# Substitutions in a minibinder against a DUF4286 family protein

The target was a DUF4286 family protein from Bacteroidales.

Target sequence: MIILNTSFHVHVSLDEHFKTWVRNVYIPEALASGKLASPRFAALLIEVQEDCVSYAVSFEAATAEDAVEWHDNIGARLRAILHQRFGEGVVFFTTYMENLSLK

Starting binder sequence: GMTMRDLADEIARRLGVRAKPSPEGNGFIIIARIDPGDVEEAQFLLVESMRMFVRFLDAERERRRAQ

Every structure and binding outcome described here was predicted, and none was measured.

## Design 1: S49W

Binder S49, in helix 2, sat against target F93. Relative to the starting design, S49W was predicted to be highly detrimental to binding. The variant could not be placed on the target with confidence, so its contacts were unknown. Tryptophan was probably too large for the space that serine occupied, and S49 was retained.

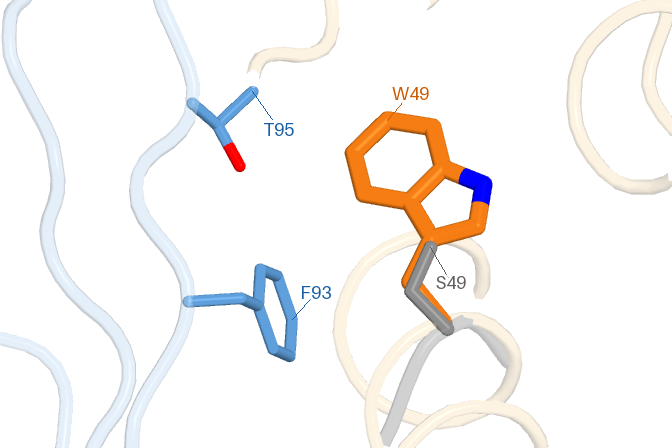
S49W beside target F93 and T95, with the old side chain in gray, the new one in orange and target residues in blue. These views use one predicted model apiece and draw its polar contacts as dashes; the discussion ignores those that don't recur across predictions.

## Design 2: I31F

Binder I31, in strand 2, only grazed target Y96. With I31F, binding was expected to increase over the starting design. The phenylalanine rested against Y96, suggesting that a broad aromatic ring made a useful contact in this version of the binder. The variant became the best design so far.

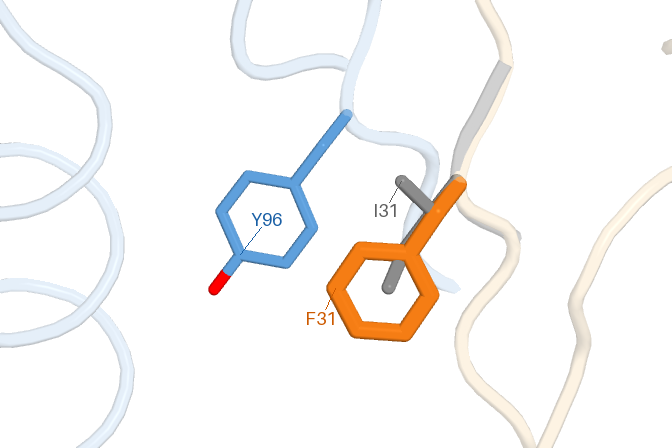
I31F beside target Y96.

## Design 3: F28P

Binder F28, in strand 2, touched target F93 and shared a backbone hydrogen bond with target T94. Given F28P, improved binding was predicted, and the substitution was carried forward.

Proline kept both interactions. Binder N26, L46 and M50 gained contacts with target F92, N5 and S54, respectively, while binder I29 lost target H71. The compact, rigid ring may have let neighboring residues settle more favorably against the target.

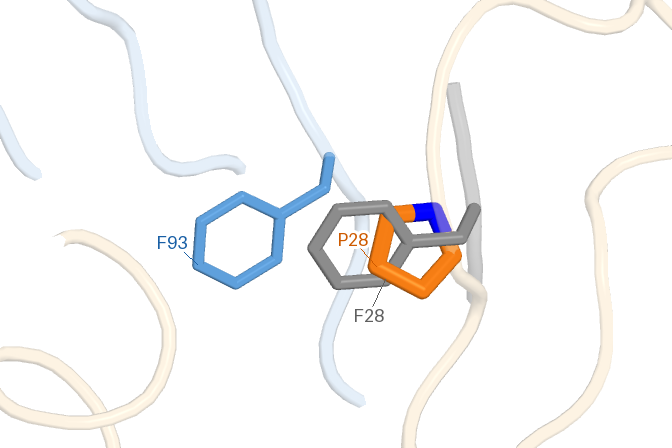
F28P beside target F93.

## Design 4: F31E

Binder F31 lay against target Y96. Compared with the best design so far, the F31E variant was expected to bind more weakly. Glutamate still reached Y96, and binder N26 and G27 gained hydrogen bonds to the backbone of target F92. A charged group is costly to shield from water, which may have made it a poor partner for the tyrosine ring. F31 stayed.

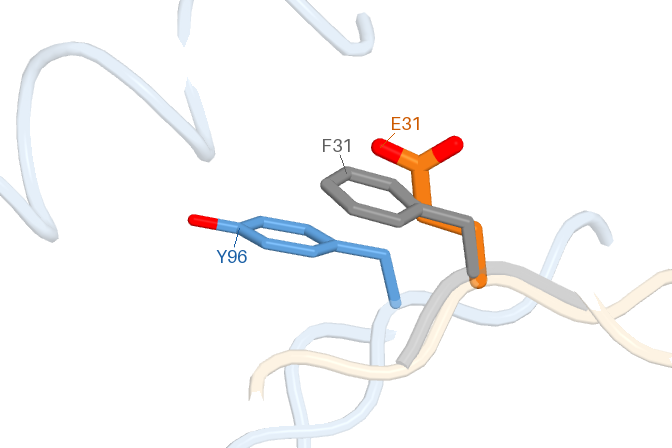
F31E beside target Y96.

## Design 5: R33G

Binder R33, in strand 2, formed a salt bridge with target E98 and leaned on target L100. In the prediction, R33G left binding essentially as it was. Glycine made only marginal contact with either residue, and binder P36 lost target L102. The salt bridge apparently contributed little, as often happens when water competes for the charges. The substitution was not adopted.

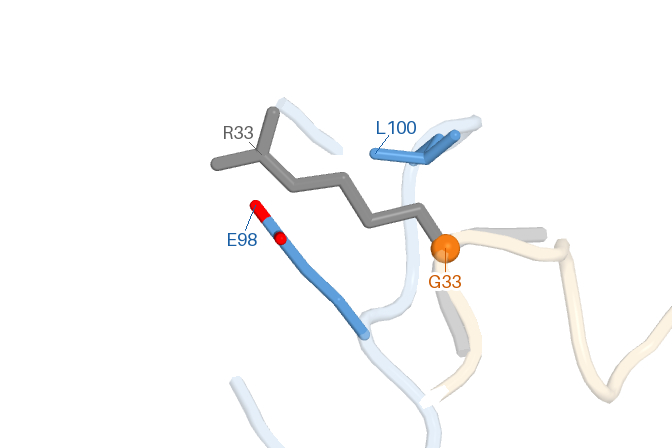
R33G beside target E98 and L100.

## Design 6: P36L

Binder P36, in the loop after strand 2, contacted target L100 and L102. With P36L, predicted binding went up, making this the best design so far.

Leucine lay against target I3 and N99, and its backbone formed a hydrogen bond to N99. Elsewhere, binder N26 gained a hydrogen bond to the backbone of target F92, and binder L46 lost target N5 and T95. Removing proline plausibly freed the loop to form its new hydrogen bond while bringing a nonpolar side chain to I3.

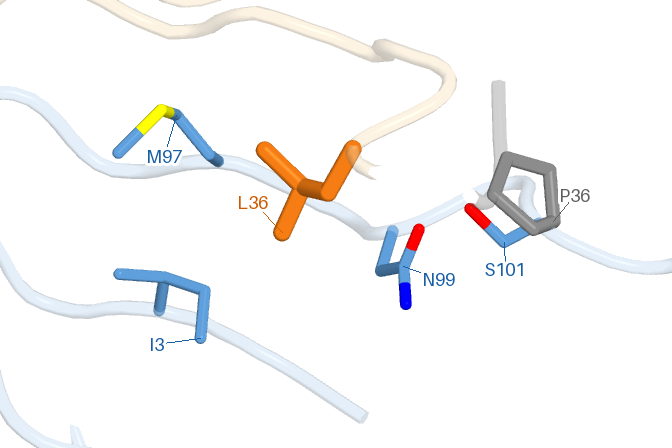
P36L beside target I3, M97, N99 and S101, with the old binder superimposed on the new pose.

## Design 7: D58A

Binder D58, in helix 2, was hydrogen bonded to target Q49. Relative to the best design so far, D58A was predicted to be roughly neutral for binding. Alanine lost that bond and only brushed target E50. Binder V54 also lost Q49, while binder M50 gained target L44. The contacts with Q49 therefore seemed dispensable, although D58 was kept.

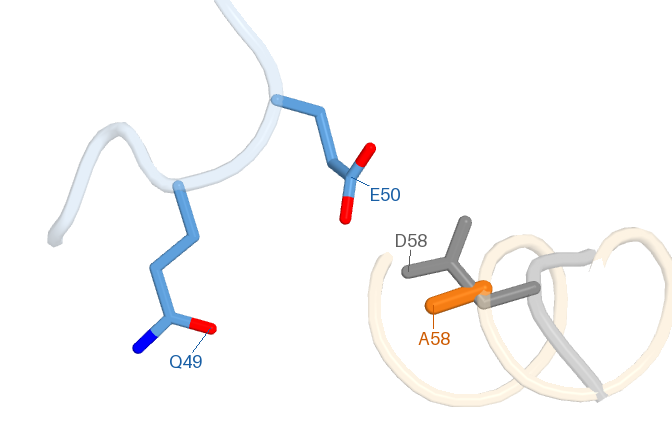
D58A beside target Q49 and E50.

## Design 8: P28F

Binder P28 touched target F93 and paired with the backbone of target T94. Given P28F, which restored the starting residue, greatly diminished binding was expected.

Phenylalanine made the same contacts, while binder I29 gained target H71 and T94, and binder L46 gained target T95. However, binder N26 lost both its packing and its hydrogen bond with target F92, and binder L36 lost its hydrogen bond to target N99. The larger ring probably shifted the strand at the expense of the loops at both ends. P28 stayed.

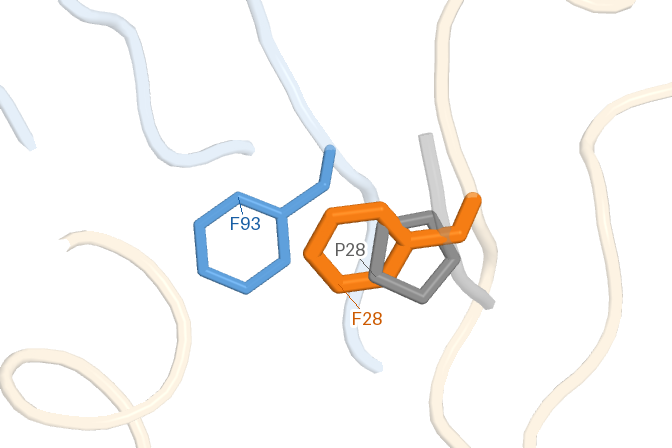
P28F beside target F93.

## Design 9: N26D

Binder N26, in the loop before strand 2, rested on target F92 and formed a hydrogen bond to its backbone. The N26D variant was expected to bind more weakly than the best design so far.

Aspartate still touched F92, but its hydrogen bond went to target H83. Binder G27 gained a backbone hydrogen bond with F92, and binder R51 lost target V48. Asparagine's side chain can donate a hydrogen bond to a backbone carbonyl, whereas charged aspartate cannot, which may explain the difference. N26 was retained.

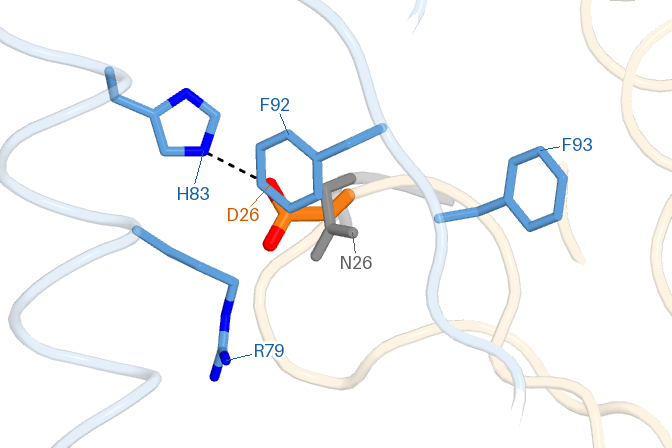
N26D beside target R79, H83, F92 and F93.

## Design 10: R33A

Binder R33 ran along target E98 and L100, pairing its charge with E98. R33A had essentially no effect on modelled binding. Alanine kept the contact with L100 but gave up E98. As with glycine, this suggested that the interface did not depend on the charge pair. The best design so far was unchanged.

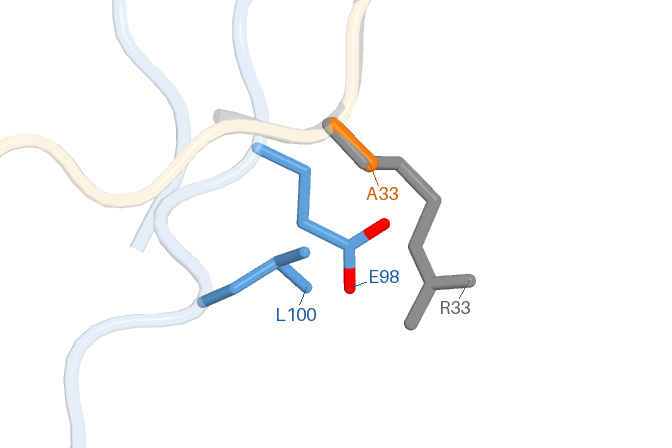
R33A beside target E98 and L100.

## Design 11: R61A

Binder R61, in helix 2, made only glancing contact with target Q49. With R61A, predicted binding stayed about where it was. Alanine had no persistent partner on the target, and the position was probably too peripheral for the lost arginine to matter. The substitution was not carried forward.

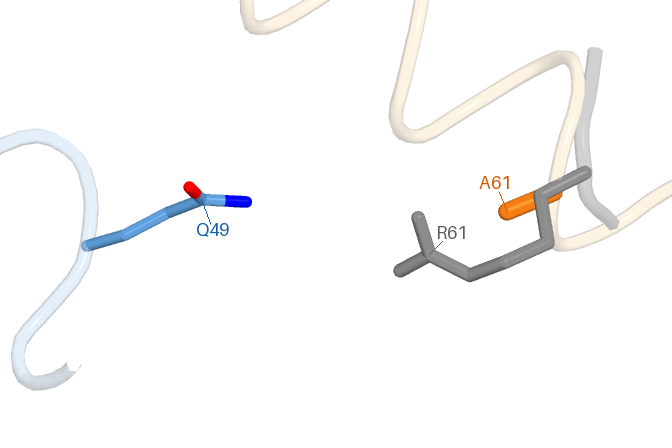
R61A beside target Q49.

## Design 12: I30T

Binder I30, in strand 2, nestled against target F93 and T95, while its backbone paired with target T94 and Y96. Relative to the best design so far, I30T was predicted to be severely detrimental to binding.

Threonine preserved the pairing and added hydrogen bonds to T95 and the backbone of T94. Binder G27 and L46 also gained contacts with target F92 and T95, respectively. Yet binder positions 28, 30 and 53 all lost their packing against target F93. The polar side chain seems to have disrupted a hydrophobic cluster worth more than the new hydrogen bonds. I30 stayed.

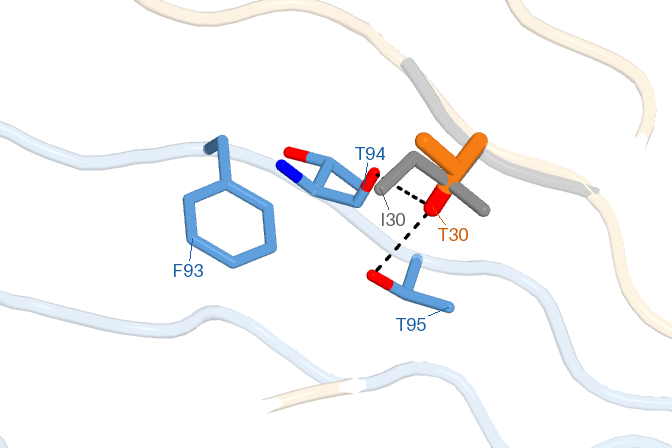
I30T beside target F93, T94 and T95.

## Design 13: A42L

Binder A42, in helix 2, made no consistent contact with the target. Once A42L was introduced, binding was expected to increase. Leucine reached target M97, which binder I34 also touched. The longer nonpolar side chain probably filled space beside the methionine and shielded more of it from water. This became the best design so far.

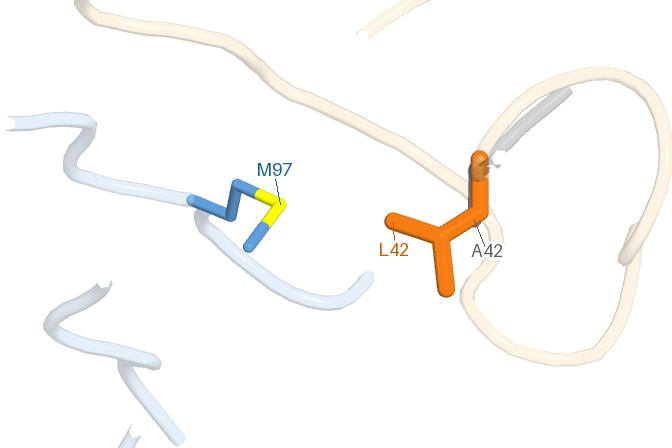
A42L beside target M97.

## Design 14: P28F

Binder P28, now in a design carrying L42, still met target F93 and the backbone of target T94. Given P28F in this setting, diminished binding was predicted, though the drop was smaller than in design 8.

Phenylalanine kept those contacts, and binder I29 and L46 made the same gains as before. Binder N26 again lost its hold on target F92, and binder L45 lost target M97. The repeated loss at N26 suggested that proline helped by positioning its neighbors, and P28 was retained.

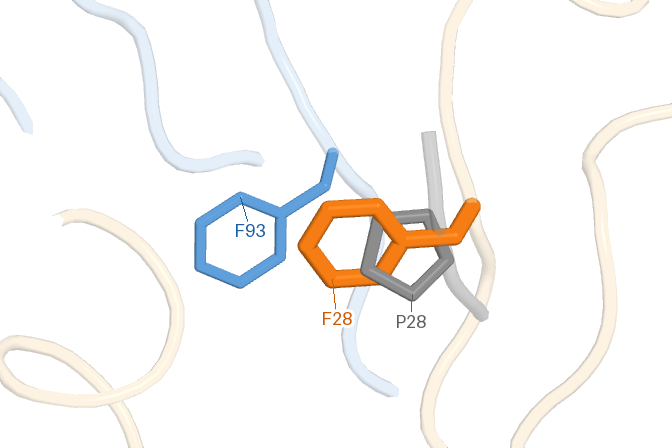
P28F beside target F93.

## Design 15: R33K

Binder R33 contacted target L100 and formed its salt bridge with target E98. The R33K variant was expected to bind about as tightly as the best design so far. Lysine touched L100 but, despite its positive charge, did not keep the salt bridge. Together with glycine and alanine, it pointed to a tolerant position. R33 remained.

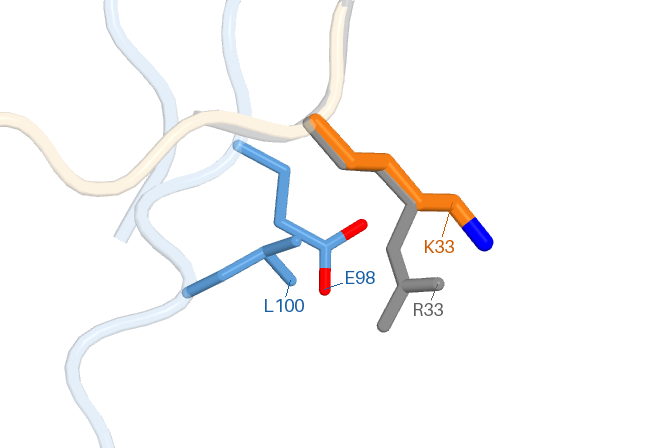
R33K beside target E98 and L100.

## Design 16: L36V

Binder L36 lay against target I3 and N99, with its backbone hydrogen bonded to target N99 and S101. L36V left computed binding much as it was.

Valine kept these interactions except for the bond to S101. Binder D35 gained contact with S101, and binder M50 exchanged target V48 for target I46. A smaller aliphatic side chain appeared sufficient here, but L36 was kept.

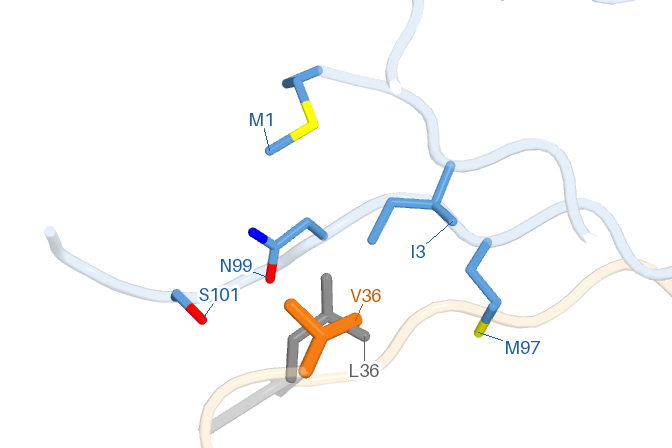
L36V beside target M1, I3, M97, N99 and S101.

## Design 17: I34L

Binder I34, in strand 2, touched target M97 and shared backbone hydrogen bonds with target E98 and L100. With I34L, predicted binding held roughly steady. Leucine preserved all these interactions, and binder D35 gained contact with target S101. The flexible methionine could presumably accommodate either branching pattern. The substitution was not adopted.

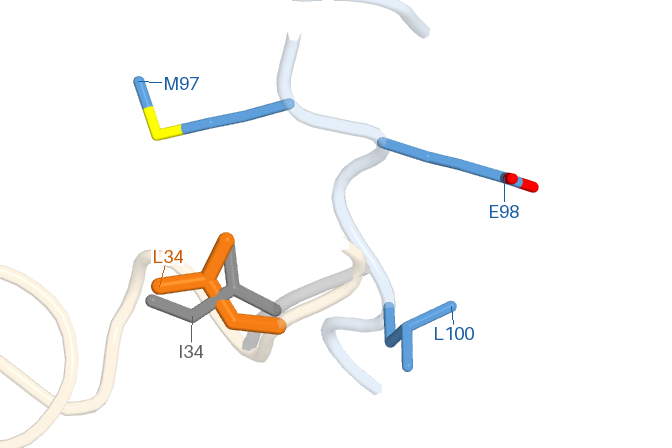
I34L beside target M97, E98 and L100.

## Design 18: F31I

Binder F31 rested against target Y96, and F31I restored the starting residue. Relative to the best design so far, the substitution was predicted to be about neutral for binding.

Isoleucine again only skimmed Y96, so the contacts did not explain why phenylalanine had helped in design 2 but made little difference here. Perhaps the intervening substitutions had made the ring less important. F31 stayed.

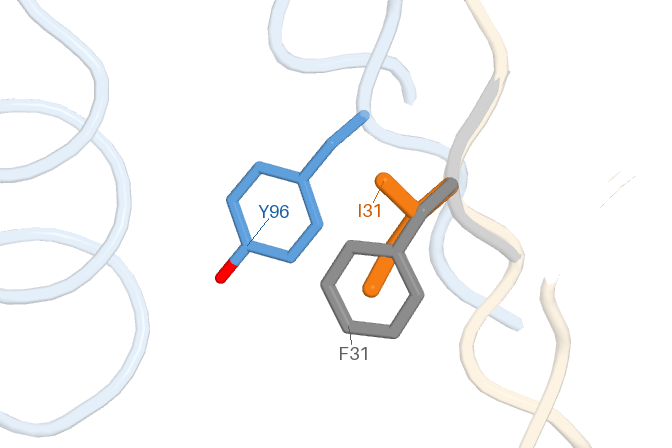
F31I beside target Y96.

## The final design

The best design overall was design 13, which combined F28P, I31F, P36L and A42L. It was predicted to bind far better than the starting design, and its interface was modelled with confidence.

Final binder sequence: GMTMRDLADEIARRLGVRAKPSPEGNGPIIFARIDLGDVEELQFLLVESMRMFVRFLDAERERRRAQ

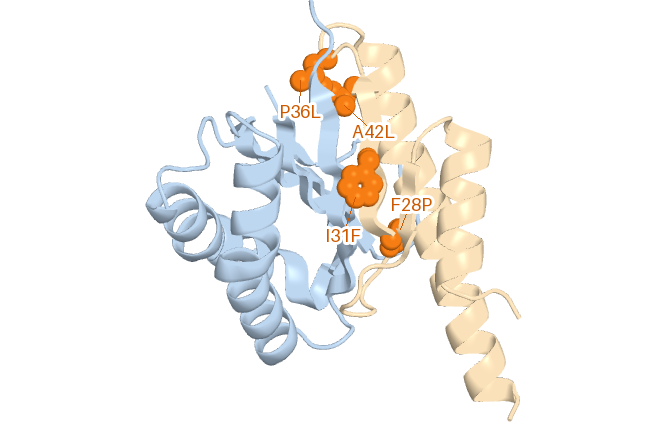
The whole final complex, with the target in pale blue, the binder in pale orange and the side chains that differ from the start as orange spheres.

## What the predictions favored

The predictions favored a binder whose strand 2 paired with the target's backbone, using positions 28, 30, 32 and 34 against target T94, Y96, E98 and L100. Helix 2 covered the adjoining surface, with binder M50, F53 and V54 each touching several target residues, although these positions were never varied.

The most sensitive positions surrounded target F93, where the favored binder residues were proline at 28, hydrophobic isoleucine at 30 and small serine at 49. Nearby, asparagine at binder position 26 suited the backbone of target F92. Farther along, aliphatic side chains were favored: leucine at binder position 42 and isoleucine or leucine at 34 against target M97, and leucine or valine at 36 against target I3. Binder position 31 suited a nonpolar partner for target Y96, with phenylalanine ahead of isoleucine only in the starting context. Binder positions 33, 58 and 61 each tolerated losing their charge.

The binder residues to avoid, according to the predictions, were bulky aromatics at 28 and 49, polar threonine at 30, acidic residues at 26 and 31, and proline at 36. Around target F93, preserving hydrophobic packing appeared to matter more than adding hydrogen bonds.